# Mutating an antibody Fv against a bacterial nucleotidyltransferase family protein

The target is a bacterial nucleotidyltransferase family protein: MNLNADLKEFLGLLNSRGVDYVIVGAHCLAFHGRPRYTGDLDILISPTPDNAAKIAKLVVAFGFEEVSEEDFLERDQLIQLGRAPYRIDLLTGLLGVETKEALATKVHATLEDIPVPMLSKRLLIKNKAAVGRPQDLADLETLKDQ

The starting binder is an antibody Fv: VH: DVQLQESGPSLVKPSQTLSLTCSVTGDVERVGFWSWIRKFPGNRLEYMGYVSFTDDTYYNPSLKSRISITRDTSKNQYYLDLNSVTTEDTATYYCANKFLRYWGQGTLVTVSA VL: DIVLTQSPATLSVTPGNSVSLSCRASQSVYSYLHWYQQKSHESPRLLIKFADSLMSGIPSRFSGSGSGTDFTLSINSVETEDFGMYFCQQSFDRPYTFGGGTKLEIK

Binder residues are labelled heavy or light, and numbering runs sequentially along each chain instead of following an antibody scheme. All structures and binding outcomes here are predictions, with no experimental measurements behind them.

On the target, a helical surface presents acidic Asp6 and Glu9 beside Leu13 and Arg17. Another helical stretch runs through Ala61 and Phe62 into a loop bearing Gly63, Phe64 and Glu65. The heavy chain engages these regions, helped by light CDR-L3 at the acidic pair. The light chain also covers the target loop from Gly82 to Tyr86.

Each trial mutates the working design, meaning the best so far, beginning with the starting Fv.

## 1. Heavy p.Phe99Tyr + light p.Ser91Asn

What this variant does to predicted binding, relative to the working design, is reduce it.

Heavy Phe99, in CDR-H3, rests against target Phe62, Gly63 and Phe64. Tyrosine adds a hydrogen bond to target Asp6 but gives up Phe64, while neighbouring heavy Lys98 loses contact with target Phe62. In CDR-L3, light Ser91 only grazes target Asp6, and asparagine finds no lasting partner. The new polar bond may not repay the lost packing, though either mutation could be responsible. Neither is kept.

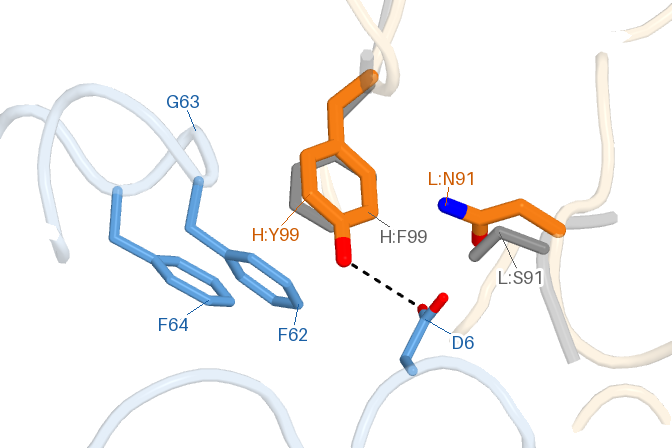
Heavy p.Phe99Tyr + light p.Ser91Asn beside target Asp6, Phe62, Gly63 and Phe64, with old side chains gray, new ones orange and target residues blue. Only one of the repeated predictions is pictured each time, with dashes for its possible hydrogen bonds; a bond that most other predictions lack is treated as absent in the text.

## 2. Heavy p.Gly32Glu + light p.Arg94Tyr

If these mutations are engineered into the binder, the target is expected to find it a much looser partner.

Heavy Gly32, in CDR-H1, makes a backbone-to-backbone hydrogen bond with target Ala61. Light Arg94, in CDR-L3, lies against target Ala5 and forms a salt bridge with Glu9. The variant cannot be placed reliably, so its contacts are unknown. Adding an acid while removing a positive charge plausibly suits this partly acidic site poorly. Both mutations are dropped.

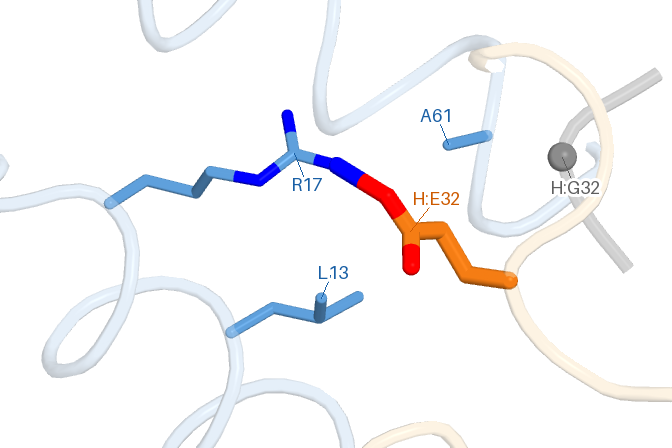
Heavy p.Gly32Glu with target Leu13, Arg17 and Ala61.

## 3. Heavy p.Gly32Asp + light p.Ser53Gly

This pair in the binder is expected to lower affinity for the target.

Heavy Asp32 touches target Leu13 and Ala61 and forms a salt bridge with Arg17, but glycine's backbone bond disappears. In CDR-L2, removing the light Ser53 hydroxyl costs a hydrogen bond to target Arg83.

Other contacts shift too: heavy Glu29 gains a salt bridge to target Lys57, heavy Phe53 trades target Ala61 for Ser16, and heavy Thr54 leaves target Leu13. The new charge pairs apparently fail to offset the losses, and the working design stands.

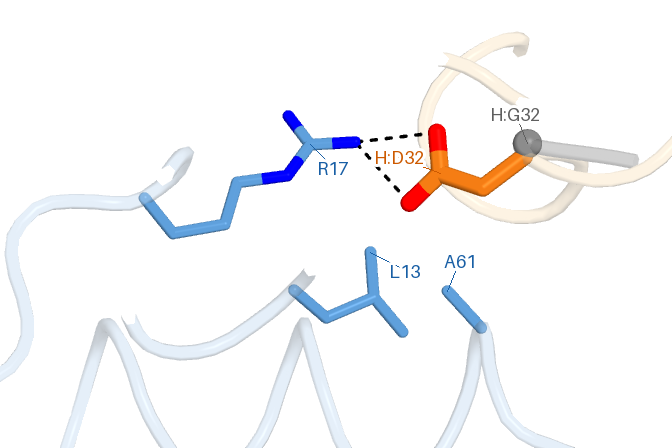
Heavy p.Gly32Asp with target Leu13, Arg17 and Ala61, the old binder overlaid on the new pose.

## 4. Light p.Arg94Ile

The prediction flags this mutation for a possible affinity loss.

Isoleucine preserves arginine's contact with target Ala5 but cannot form its salt bridge with Glu9. Because the mutation comes alone, it suggests that charge matters here beyond simple nonpolar contact. Light Arg94 stays.

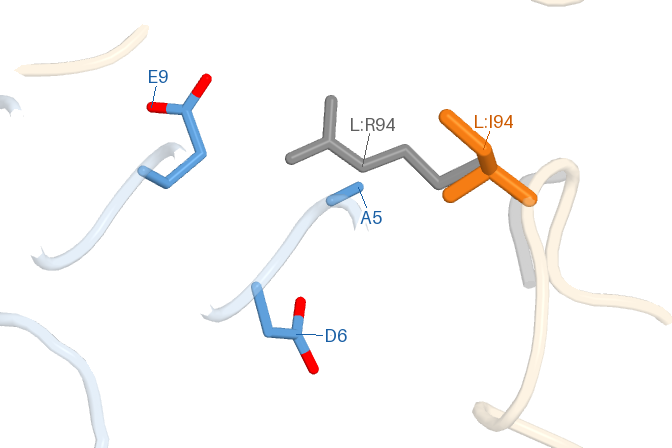
Light p.Arg94Ile with target Ala5, Asp6 and Glu9.

## 5. Light p.Tyr32Lys

With this mutation in place, the binder is predicted to underperform the working design by a wide margin.

Light Tyr32, in CDR-L1, lies against target Arg83 and Tyr86 and hydrogen-bonds to their backbones. The lysine variant yields no dependable binding geometry. A flexible, positive side chain may be a poor replacement for a ring so close to target Arg83. Lysine is rejected.

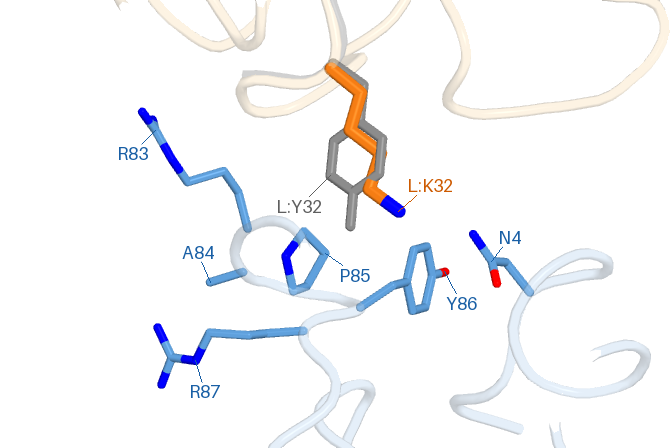
Light p.Tyr32Lys overlaid on the earlier design's pose, with target Asn4 and Arg83 through Arg87.

## 6. Light p.Tyr32Arg

What arginine at this position does to modelled binding is weaken it.

Light Arg32 hydrogen-bonds to the backbone of target Arg83, Pro85 and Tyr86. It still leans on Tyr86 but loses tyrosine's packing against Arg83. Elsewhere, heavy Phe99 gains contact with target Asp6. The backbone bonds may explain why the setback is smaller than with lysine, while positive charge could remain a liability for both. The mutation is not carried forward.

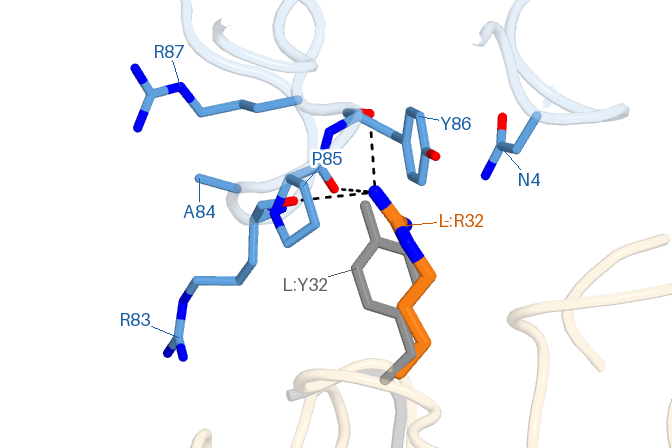
Light p.Tyr32Arg with target Asn4 and Arg83 through Arg87.

## 7. Light p.Phe92Ser

If this mutation is built into the binder, the target is predicted to find it a tighter partner.

Light Phe92, in CDR-L3, sits against target Tyr86. The smaller serine only brushes target Asn4 and Tyr86, but light Tyr30 now reaches Tyr86. Removing one bulky ring may let another settle more favorably against the loop, so a residue that makes a contact is not necessarily the best occupant of its position. Light Ser92 joins the working design.

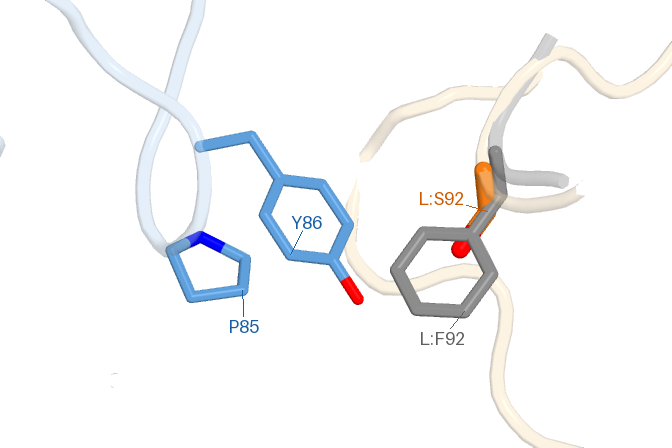
Light p.Phe92Ser with target Pro85 and Tyr86.

## 8. Heavy p.Lys98Met + light p.Tyr30Gly

Together, these mutations are expected to lower affinity sharply.

Heavy Lys98, in CDR-H3, forms salt bridges with target Asp6 and Glu9 and lies alongside Phe62. Light Tyr30, in CDR-L1, covers target Pro85 and Tyr86. No trustworthy complex emerges for the variant. Methionine lacks the charge and glycine lacks the ring, so separate parts of the interface probably suffer, in unknown proportions. Neither mutation is kept.

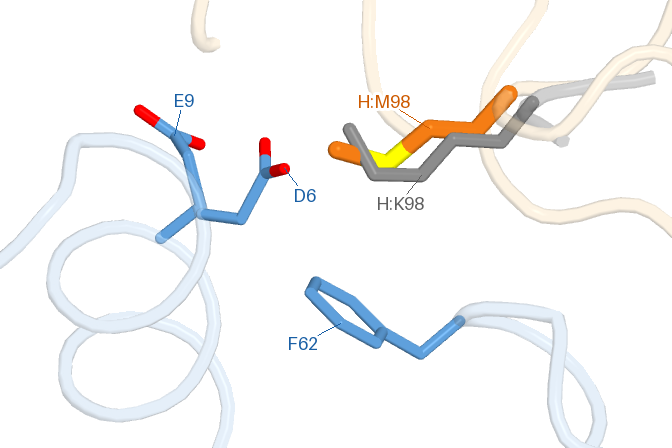
Heavy p.Lys98Met with target Asp6, Glu9 and Phe62.

## 9. Heavy p.Asn97His + heavy p.Phe99His

The computed flag on this pair is a possible large loss of affinity.

Within CDR-H3, heavy Asn97 has only a glancing contact with target Glu65, whereas heavy Phe99 fits against target Phe62 through Phe64. The variant's placement is too uncertain to assign contacts. Histidine is smaller and more polar than phenylalanine and may fill that patch poorly, although heavy His97 could also contribute. The working design is unchanged.

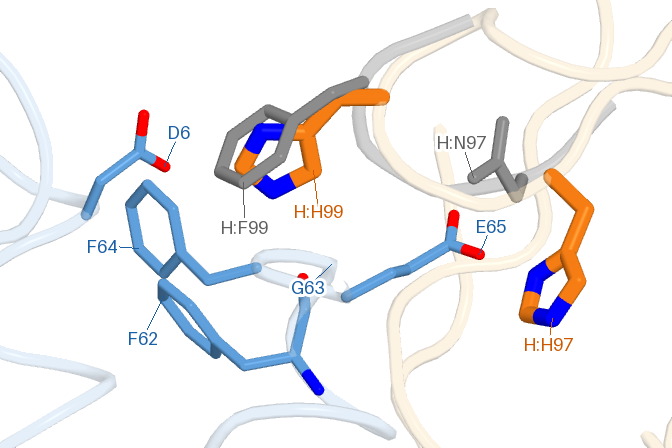
Heavy p.Asn97His + heavy p.Phe99His overlaid on the earlier design's pose, with target Asp6 and Phe62 through Glu65.

## 10. Light p.Ser91Lys

With lysine here, the binder falls far short of the working design in predicted binding.

Light Ser91 scarcely meets target Asn4 and Asp6, and the variant has no reliable pose, so contacts do not explain the result. A nearby acid might seem to invite lysine, but there may be too little room for its long side chain. Serine remains.

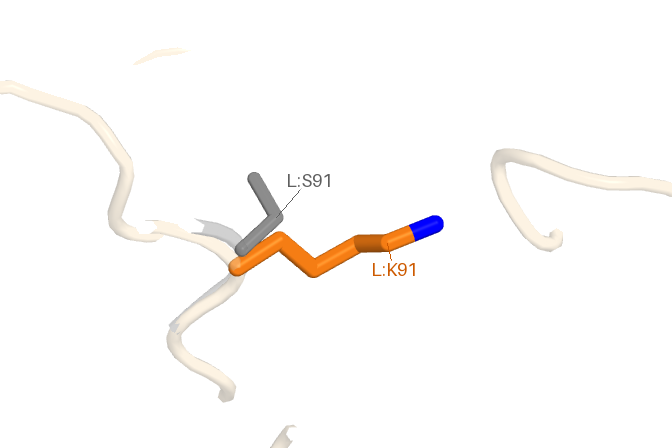
Light p.Ser91Lys, with no target residue close enough to be drawn.

## 11. Heavy p.Arg30Asn + light p.Tyr32Gln

What this variant does to predicted binding, compared with the working design, is improve it.

Heavy Arg30, in CDR-H1, holds target Glu65 through a salt bridge, packing and a hydrogen bond to its backbone. Asparagine instead rests against target Val60, and heavy Phe53 gains contact with target Leu58. Light Gln32 still touches target Tyr86 but gives up tyrosine's backbone bonds and its contact with target Arg83.

A closer fit against the target helix may outweigh these losses, and glutamine, unlike lysine or arginine, brings no positive charge to the loop. Neither mutation can be credited alone. Both enter the working design.

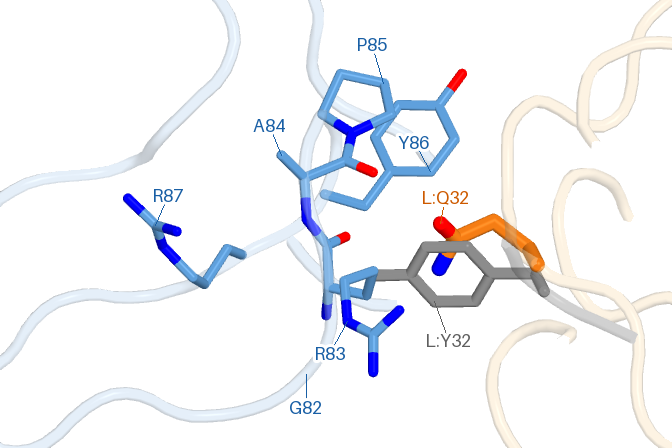
Light p.Tyr32Gln with target Gly82 through Arg87.

## 12. Heavy p.Gly32Glu + light p.Tyr96Leu

If this pair is introduced, the target is expected to find the binder a far looser partner.

Heavy Glu32 retains the backbone bond to target Ala61, presses against that residue and adds a salt bridge to Arg17. Light Gln32 also gains hydrogen bonds to the backbone of target Arg83 and Ala84. However, heavy Phe53 loses its packing against target Arg17, Leu58 and Ala61, and replacing light Tyr96 in CDR-L3 removes a hydrogen bond to target Asp6.

Glutamate may displace heavy Phe53, though the missing tyrosine hydroxyl could matter as much. Both mutations are discarded.

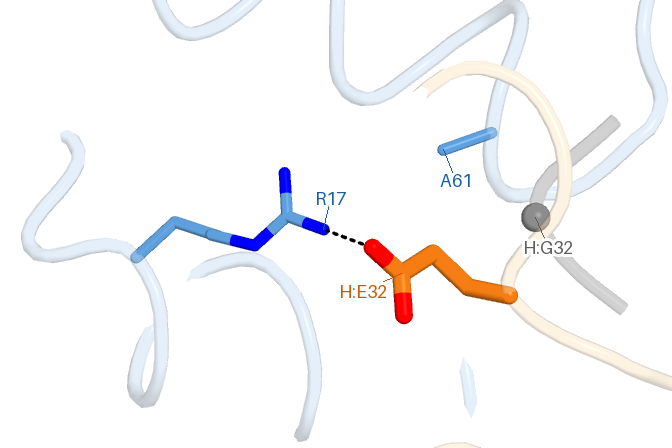
Heavy p.Gly32Glu with target Arg17 and Ala61.

## 13. Heavy p.Phe99Pro

Proline at this position is expected to lower affinity greatly.

The mutation removes the ring that meets target Phe62, Gly63 and Phe64, and no convincing bound arrangement results. Proline also restricts the backbone, so a distorted CDR-H3 may compound the lost packing. Phenylalanine is retained.

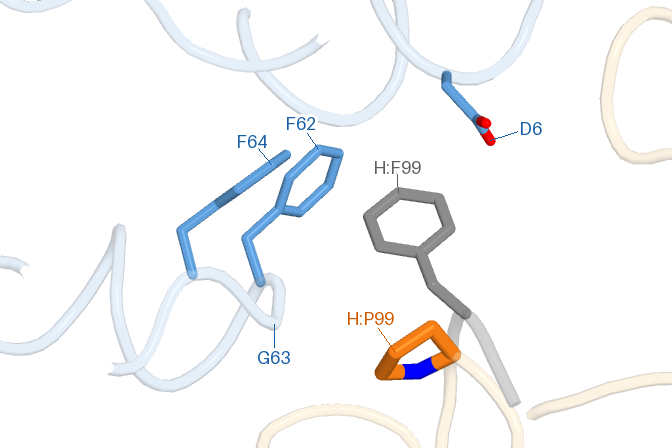
Heavy p.Phe99Pro with target Asp6, Phe62, Gly63 and Phe64.

## 14. Light p.Tyr30Glu

This mutation draws a flag for a possible loss of predicted affinity.

Light Tyr30 contacts target Pro85 and Tyr86, while glutamate keeps only Pro85. Light Gln32 gains a hydrogen bond to the backbone of target Arg83, but this apparently cannot replace the aromatic contact. Tyrosine stays.

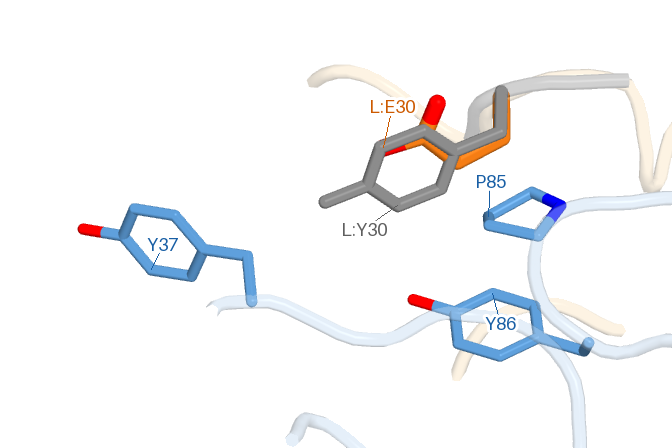
Light p.Tyr30Glu with target Tyr37, Pro85 and Tyr86.

## The final design and what the target favors

The best design carries heavy p.Arg30Asn + light p.Tyr32Gln + light p.Phe92Ser: VH: DVQLQESGPSLVKPSQTLSLTCSVTGDVENVGFWSWIRKFPGNRLEYMGYVSFTDDTYYNPSLKSRISITRDTSKNQYYLDLNSVTTEDTATYYCANKFLRYWGQGTLVTVSA VL: DIVLTQSPATLSVTPGNSVSLSCRASQSVYSQLHWYQQKSHESPRLLIKFADSLMSGIPSRFSGSGSGTDFTLSINSVETEDFGMYFCQQSSDRPYTFGGGTKLEIK

It is predicted to bind far better than the starting Fv, and its interface is modelled with confidence.

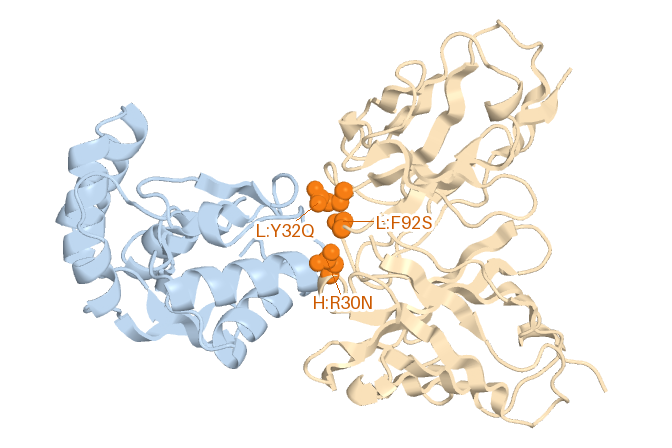
The whole final complex, with the target pale blue, the binder pale orange and side chains that differ from the start as orange spheres.

The predictions favor positive side chains at heavy Lys98 and light Arg94, facing target Asp6 and Glu9, supported by hydrogen bonds from heavy Tyr50 and light Tyr96. They also favor aromatic packing: heavy Phe99 against target Phe62 through Phe64, heavy Phe33 and Phe53 around target Leu13, and light Tyr30 against target Pro85 and Tyr86. Light Phe50, Asp52 and Ser53 offer target Arg83 a ring, an acid and a hydroxyl, while light Lys49 in the framework pairs with target Glu65.

Around these contacts, the preferred residues are uncharged: serine at light 91 and 92, glycine at heavy 32, and heavy Asn30 together with light Gln32.

The predictions argue against positive charge at light 32, lysine at light 91, glutamate at light 30, isoleucine at light 94 and proline at heavy 99. Acids at heavy 32 and more polar rings at heavy 99 also fare poorly, though they appear only in paired mutations. Against this target, added polar bonds repeatedly fail to improve predicted binding when existing aromatic packing is lost.